# Editing an antibody Fv against a Kurthia SLAP domain-containing protein

The target is a SLAP domain-containing protein from Kurthia, possibly a single domain of it: MQLQYEKSWDKALASVDRTRIEQLFLHAKKSENFTAIREAVNHQETLLISVLIHNHSEKTLVFDQTSLDYELDGQHIATALFTLPQLKIPPHTSMPWTFLFPKGSYVRCDSYAGGTLSWTNVHQIK

The starting Fv has a heavy chain (HC) and a light chain (LC), each numbered sequentially: VH: QVQLKESGPGLVAPSQSLSITCTVSGFSLRIANINWVRQPPGKGLEWLGMITLFEFEYYNSALKSRLSISKDNSKSQVFLKMNSLHTDDTARYYCARFLNYALMYWGQGTTLTVSS VL: DIQMTQSPASLSASVGETVTITCRASGNIGNYLAWYQQKQGKSPQLLVYYATNLADGVPSRFSGSGSGTQYSLKINSLQPEDFGSYYCQHSLTTPYTFGGGTKLEIK

The predicted pose of the binder on its target:
Amino acid sequence: MQLQYEKSWDKALASVDRTRIEQLFLHAKKSENFTAIREAVNHQETLLISVLIHNHSEKTLVFDQTSLDYELDGQHIATALFTLPQLKIPPHTSMPWTFLFPKGSYVRCDSYAGGTLSWTNVHQIK
Amino acid sequence: QVQLKESGPGLVAPSQSLSITCTVSGFSLRIANINWVRQPPGKGLEWLGMITLFEFEYYNSALKSRLSISKDNSKSQVFLKMNSLHTDDTARYYCARFLNYALMYWGQGTTLTVSS
Amino acid sequence: DIQMTQSPASLSASVGETVTITCRASGNIGNYLAWYQQKQGKSPQLLVYYATNLADGVPSRFSGSGSGTQYSLKINSLQPEDFGSYYCQHSLTTPYTFGGGTKLEIK
């Protein structure tokens, strides 16, 4: 497994955030598809789920009408479709990303920490 | 074309609160790291804090209890709030975009005077 | 917190001279160091990032060097427009502390 960054992220990341991602990458379980980085709701009420995405496969991972679920303590919080042409994750590569769930698309909670992002229907396309 | 512009109240009484707005253009605030820096008259630069693209907030440890930073991506604005103002908080306040491990683009700054 | 000790605090030099400003970090900052120029009444401007990389539009008479805990900004062949204040800053861990500054006066 190797750690990479999408080009605009690579220029923008502060060293403190890179160090955090590197530690998450080094300690990630081999069975994980997503490792949590940060959960937040901004003042526009968008839910931001930042994760390290792990592509364990031999094929390039892309997001084209790809459905993801966010769950917390067994409760379904949100489902959304993502088409992200800028995000192409090579084989055996991890990359950070932030998934956005707009206002009205998620169940309101006091905190979103400790939840799990997962594939609704996994489509890995090279 | 990258631009940052600070706007604030100019004059504030001690013990009150400050809100300064940084309005940005020429880049997407969603993936930006915005820092706040101040400079008292005739003195050096002091880093106050930042909000990162993950929306993590980091603060100067000496000021952390009085500061908050937030942003509104749809308005292209970043906000600095400071509570319990003292006359020592009189300074020029800057917002700046962090890129390539440095503060690459700076606003013009706005002056805050804290006086009775 | 990492402290930045910048020296000298002030410096007077003639046009055409070469000057060196130094910063010492209280711990290893891994080349996460920047230099800024601030002319009187203006915002700071980035000169050098990641210890040695010249920012776009900065004249080649400026150069950064150093590693670990010790870093320098060198200005060759001083010009009248180089007077003002200079600051170093690290960006390894928060807080991103600045040096105390160097006021450069041109004779």

All structures and binding changes described here are computational predictions, not experimental observations.

## Round 1: HC R30Y

Carrying HC R30Y in CDR-H1, the binder is predicted to bind better than the starting design. Both the arginine and the tyrosine rest against target L100, and HC E55 gains a contact with target A40. An aromatic ring plausibly covers a nonpolar leucine better than a flexible, charged side chain does. This variant becomes the working design.

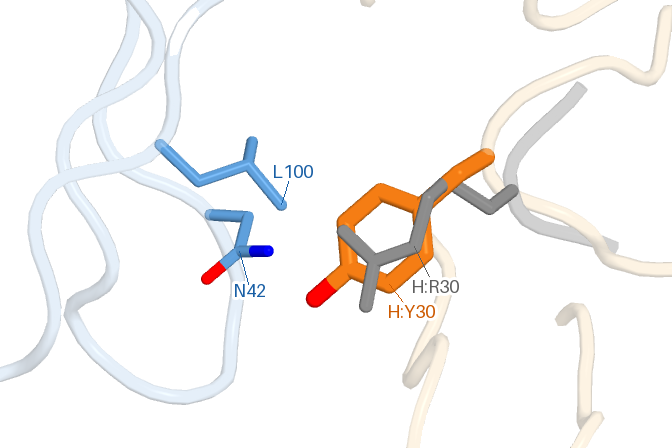
HC R30Y, with the old side chain in gray, the new one in orange, and target N42 and L100 in blue. Only one of the repeated predictions is pictured each time, with dashes for its possible hydrogen bonds; only those that persist from model to model count as bonds in the text.

## Round 2: HC T52K

In the HC T52K variant, predicted recognition of the target is poorer. This CDR-H2 threonine sits against target D17 and hydrogen-bonds to it, whereas lysine forms a salt bridge with the same aspartate.

HC I31 and HC Y101 gain contacts, but within CDR-H2, HC F54 loses target L13, HC F56 loses target R20 and HC Y58 loses target V16. The long lysine probably unsettles its neighbors at a cost that the charge pair cannot repay. Threonine stays.

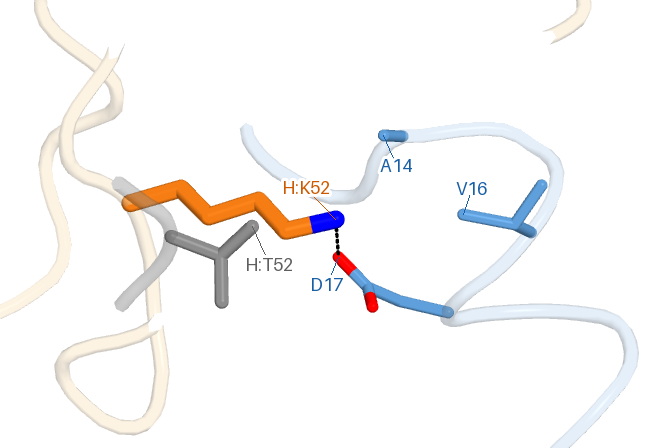
HC T52K with target A14, V16 and D17.

## Round 3: HC Y58N

For HC Y58N, the computed result is a large regression from the working design. The CDR-H2 tyrosine lies against target V16 and hydrogen-bonds to target D17 and R20. Asparagine keeps no lasting contact with the target, and HC E55 also loses target A40. Although asparagine can form hydrogen bonds, it appears too short to reach these partners, and it has no ring to cover the valine. The edit is dropped.

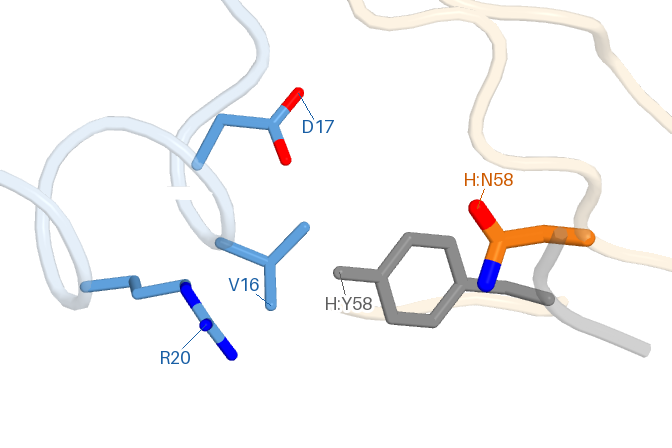
HC Y58N with target V16, D17 and R20.

## Round 4: LC L92P

With LC L92P in CDR-L3, the binder is expected to bind less well than the working design. The leucine uses its backbone to hydrogen-bond to target S15, while proline only grazes target S15 and V16. Proline lacks an amide hydrogen and restricts the shape of the main chain, so it may prevent the loop from presenting that bond. Leucine is retained.

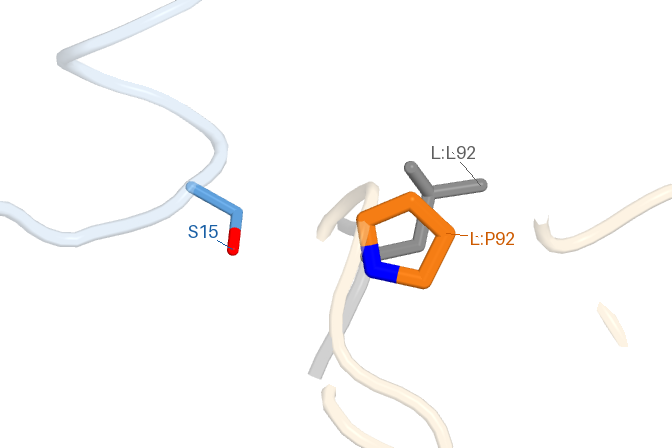
LC L92P beside target S15.

## Round 5: HC Y30R and HC T52S

In the variant combining HC Y30R and HC T52S, modelled recognition is poorer. Arginine still meets target L100. Serine preserves the hydrogen bond to target D17 but, lacking threonine's methyl group, no longer nestles against it. Elsewhere, HC F54 loses target R38, HC E55 loses target A40 and the framework residue HC D72 loses target H43.

Undoing the edit from round 1 could explain the decline by itself, so the effect of serine is unresolved. Neither edit is kept.

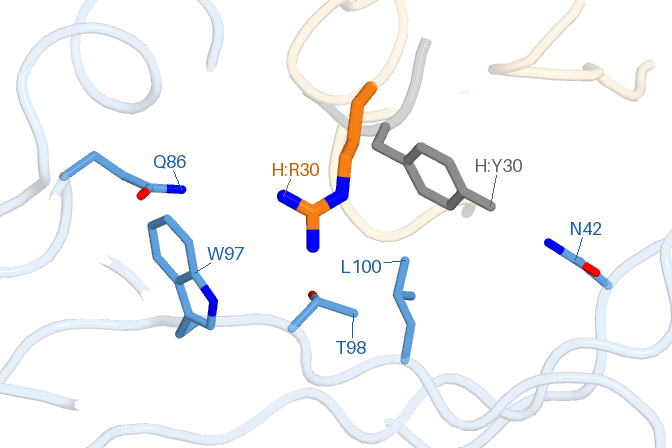
HC Y30R with target N42, Q86, W97, T98 and L100.

## Round 6: HC L99K

The prediction for HC L99K is a step back from the working design. In CDR-H3, the leucine contacts target K11 and A12, but lysine keeps only the contact with target K11. A likely explanation is that the edit gives up a small nonpolar contact while putting a positive charge beside another lysine. Leucine remains.

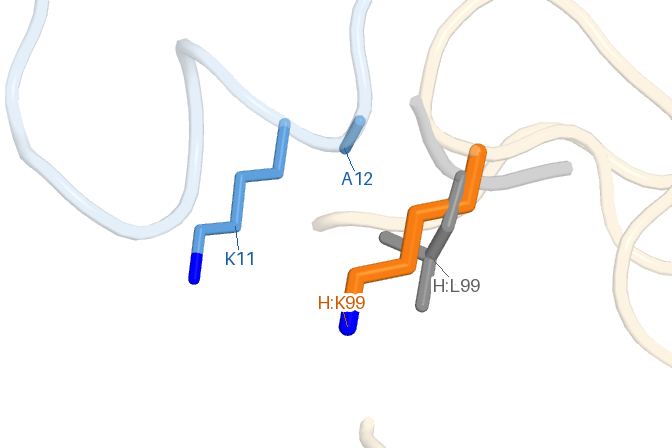
HC L99K with target K11 and A12.

## Round 7: HC Y101F

Carrying HC Y101F in CDR-H3, the binder is predicted to bind about as well as the working design. Either ring leans on target R18, a common arrangement for an aromatic side chain beside arginine. Since the edit removes only the hydroxyl, that group seems to add little in this setting. With no gain from the change, the working design keeps tyrosine.

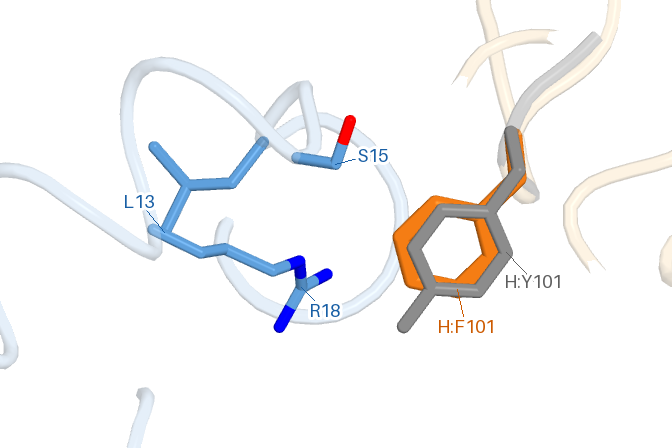
HC Y101F with target L13, S15 and R18.

## Round 8: HC F54L

In the HC F54L variant, computed recognition of the target is better. The CDR-H2 phenylalanine reaches a broad, partly hydrophobic patch formed by target W9, L13, D17, I21, I37, R38 and S50. Leucine touches only target W9, D17 and I37, but the neighboring HC E55 gains a backbone hydrogen bond to target R38.

The smaller hydrophobic side chain may let the loop settle more comfortably where the target's helices meet its strands. Touching more residues does not necessarily mean fitting better. HC F54L joins HC R30Y in the working design.

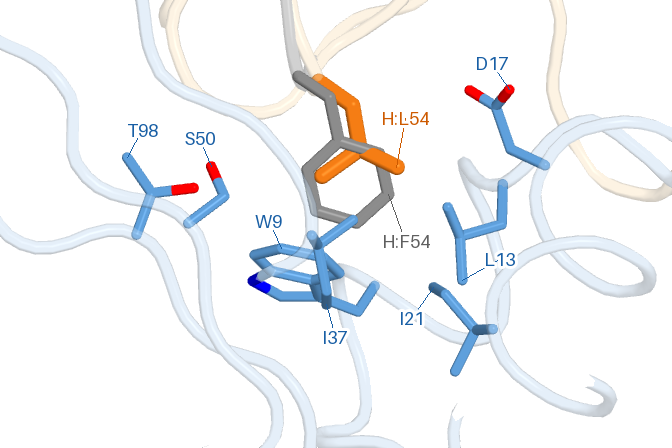
HC F54L among target W9, L13, D17, I21, I37, S50 and T98.

## Round 9: HC T52K and LC Y32H

Together, HC T52K and LC Y32H give a large predicted regression from the working design. Before the edits, HC T52 hydrogen-bonds to target D17 and LC Y32, in CDR-L1, rests on target S15. The variant cannot be placed reliably on the target, so its contacts are unknown. The lysine is already unfavorable alone in round 2 and probably contributes here, but the histidine's share cannot be separated. Both edits are discarded.

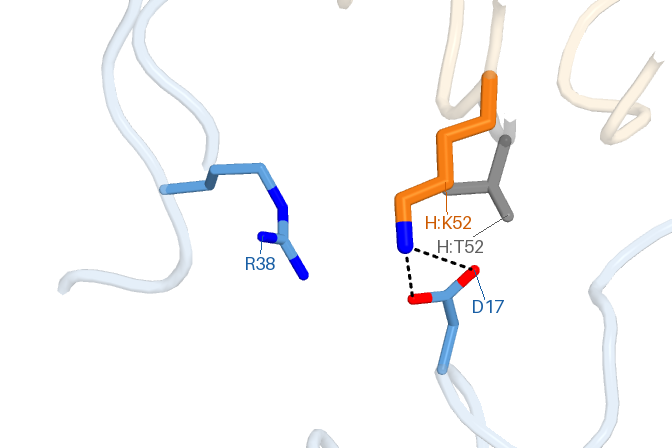
HC T52K with target D17 and R38.

## Round 10: HC Y30R and LC L92D

With HC Y30R and LC L92D, the binder is expected to bind far less well than the working design. At this stage HC Y30 hydrogen-bonds to target N42 and covers target L48 and L100, of which arginine retains only the contact with L100. LC D92 preserves the backbone hydrogen bond to target S15.

The visible losses are at HC position 30, consistent with round 1. However, the new negative charge on the LC may carry a cost that the contacts do not reveal, so the decline belongs to the pair. Neither edit goes forward.

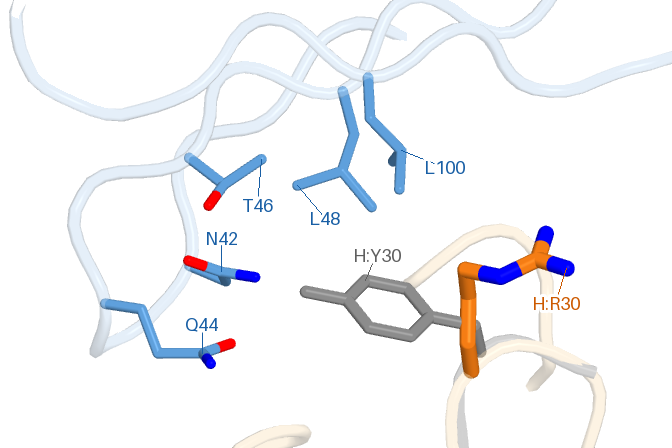
HC Y30R with target N42, Q44, T46, L48 and L100.

## Round 11: HC L54K

In the HC L54K variant, predicted recognition is far poorer. Leucine sits against target W9, D17 and I37, but with lysine no dependable bound arrangement emerges, leaving no new contacts to compare. One reasonable inference is that burying a charge beside tryptophan and isoleucine costs too much, even with an aspartate nearby. The working design keeps leucine.

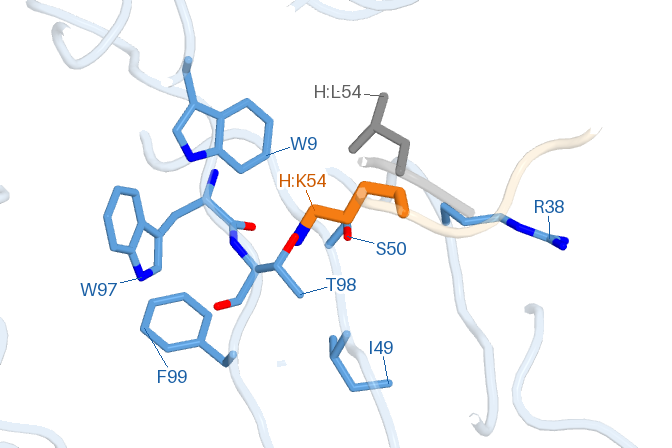
HC L54K, overlaid on the earlier design's pose, with target residues including W9, R38, S50 and T98.

## Round 12: HC L54V and HC Y101V

For HC L54V paired with HC Y101V, the modelled result is a regression from the working design. HC V54 still meets target W9 and D17 but falls short of target I37. HC Y101 both lies against target R18 and hydrogen-bonds to it here, whereas HC V101 has no persistent target contact.

New contacts, from HC N73 to target N42 and from HC F79 to target H43, do not make up the difference. Valine may be too short at either position or at both, and neither edit is adopted.

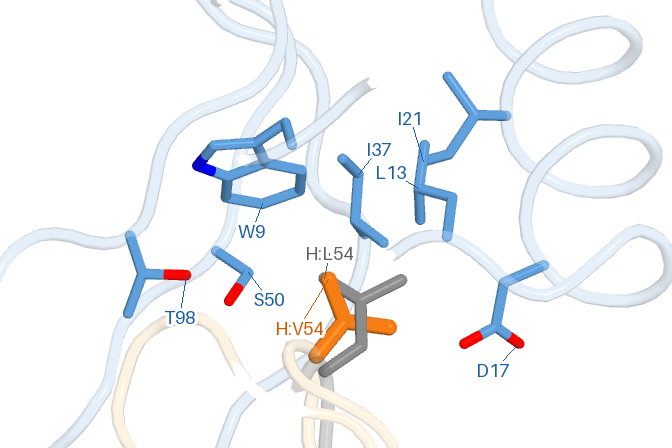
HC L54V with target residues including W9, D17 and I37.

## Round 13: HC E55Q

Carrying HC E55Q in CDR-H2, the binder is computed to bind much like the working design. Glutamine keeps the backbone hydrogen bond to target R38 and the contacts with target A40 and L48. HC L54 additionally reaches target L13 and I21, without evident benefit. The two side chains have nearly the same shape, which suggests that the negative charge is dispensable here. Glutamate stays.

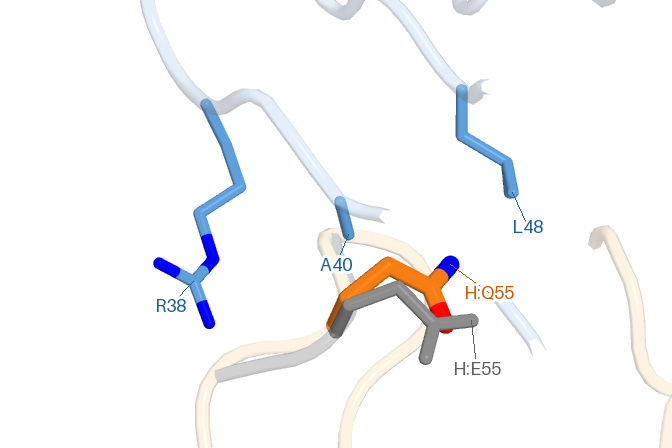
HC E55Q with target R38, A40 and L48.

## Round 14: HC L53A

In the HC L53A variant, recognition is predicted to be far poorer. This CDR-H2 leucine covers a nonpolar surface made of target W9, A12 and L13, while alanine merely brushes the last of these. HC L54 picks up target L13, but HC Y30 loses its hydrogen bond to target N42 and its contact with target L48, and HC E55 loses target A40.

Bulk at HC position 53 thus appears both to cover this surface and to steady the surrounding interface. The edit is rejected.

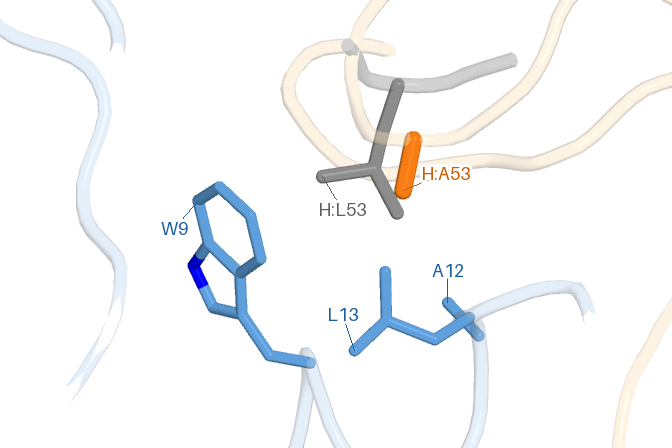
HC L53A with target W9, A12 and L13.

## Round 15: HC L53F and HC F98E

The combination of HC L53F and HC F98E is a predicted improvement on the working design. HC F53 contacts target W9, A12 and L13, as leucine does, and HC E98 in CDR-H3 keeps the contact with target A14.

The surroundings shift. HC I31 now meets target A12, HC N33 hydrogen-bonds to that alanine's backbone, and HC Y101 reaches target A14. In exchange, HC M50 loses target A14, HC L54 loses target I37, and LC S91 loses its backbone hydrogen bond to target S15.

A larger hydrophobic residue at HC position 53 would fit the lesson of round 14, but neither edit is tested alone, so neither can take the credit. Both enter the working design.

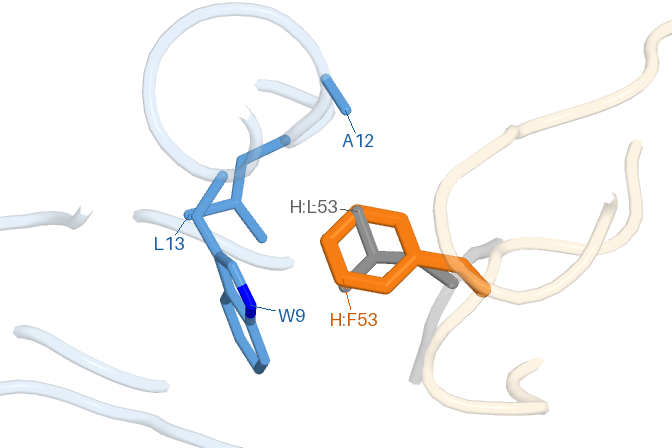
HC L53F with target W9, A12 and L13.

## Round 16: LC G30N

With LC G30N in CDR-L1, the binder is expected to bind about as well as the working design. Neither glycine nor asparagine makes sustained contact with the target, so the added side chain probably lies outside the interface. Glycine is retained.

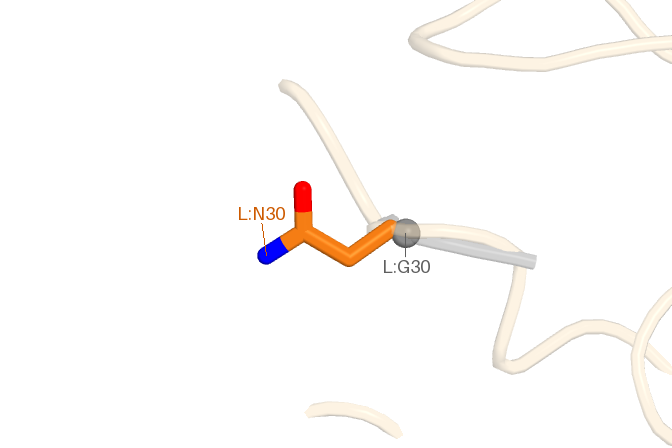
LC G30N, with no target residue near enough to be drawn.

## Round 17: HC L54F

In the HC L54F variant, modelled recognition is poorer. Leucine now contacts only target W9 and D17. Phenylalanine adds target L13, I21, I37 and S50, along with a backbone hydrogen bond to target R38, while HC E98 loses target A14.

The contacts alone do not readily explain the decline. It agrees with round 8, however, and may mean that accommodating the ring strains the fit elsewhere. Leucine stays.

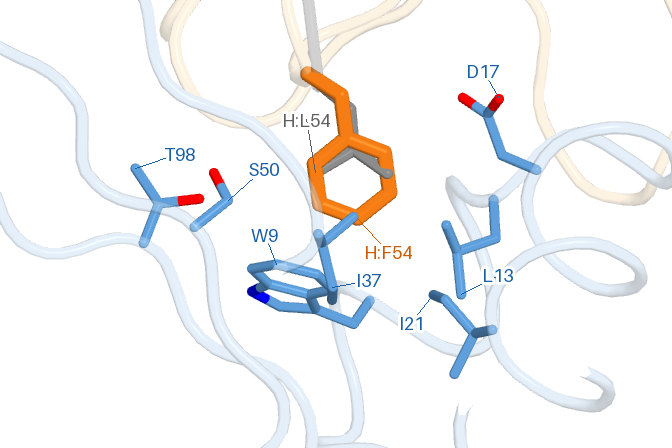
HC L54F among target W9, L13, D17, I21, I37, S50 and T98.

## The final design

The best design overall is the one from round 15, which carries HC R30Y, HC L53F, HC F54L and HC F98E. It is predicted to bind far better than the starting design, and its interface is modelled with confidence.

Final sequence: VH: QVQLKESGPGLVAPSQSLSITCTVSGFSLYIANINWVRQPPGKGLEWLGMITFLEFEYYNSALKSRLSISKDNSKSQVFLKMNSLHTDDTARYYCARELNYALMYWGQGTTLTVSS VL: DIQMTQSPASLSASVGETVTITCRASGNIGNYLAWYQQKQGKSPQLLVYYATNLADGVPSRFSGSGSGTQYSLKINSLQPEDFGSYYCQHSLTTPYTFGGGTKLEIK

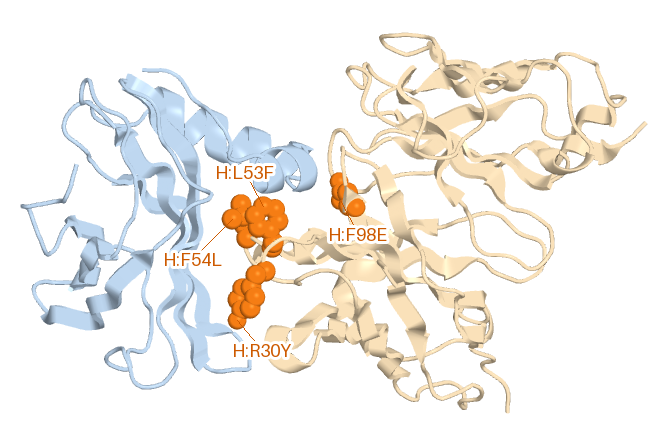
The whole final complex, with the target in pale blue, the binder in pale orange and the side chains that differ from the start as orange spheres.

## What this target wants from a binder

The predictions favor an interface centered on CDR-H2. HC position 53 needs a substantial hydrophobic side chain, leucine or phenylalanine, over target W9, A12 and L13. Next door, HC position 54 does best with leucine, even though phenylalanine touches more of the target. Target D17 is best served by neutral hydrogen-bonding partners: the compact HC T52, and HC Y58, which also reaches target V16 and R20.

Around this center, the predictions favor tyrosine at HC position 30 against target N42, L48 and L100, and leucine at HC position 99 beside target K11 and A12. Either tyrosine or phenylalanine serves at HC position 101, next to target R18. LC position 92 fares best with leucine, whose backbone bonds to target S15. Glutamine at HC position 55 and asparagine at LC position 30 are tolerated, while glutamate at HC position 98 is supported only alongside HC F53.

The predictions argue against lysine at HC positions 52, 54 and 99, even where a salt bridge can form. They also disfavor arginine at HC position 30, short side chains at HC positions 53 and 58, and proline at LC position 92.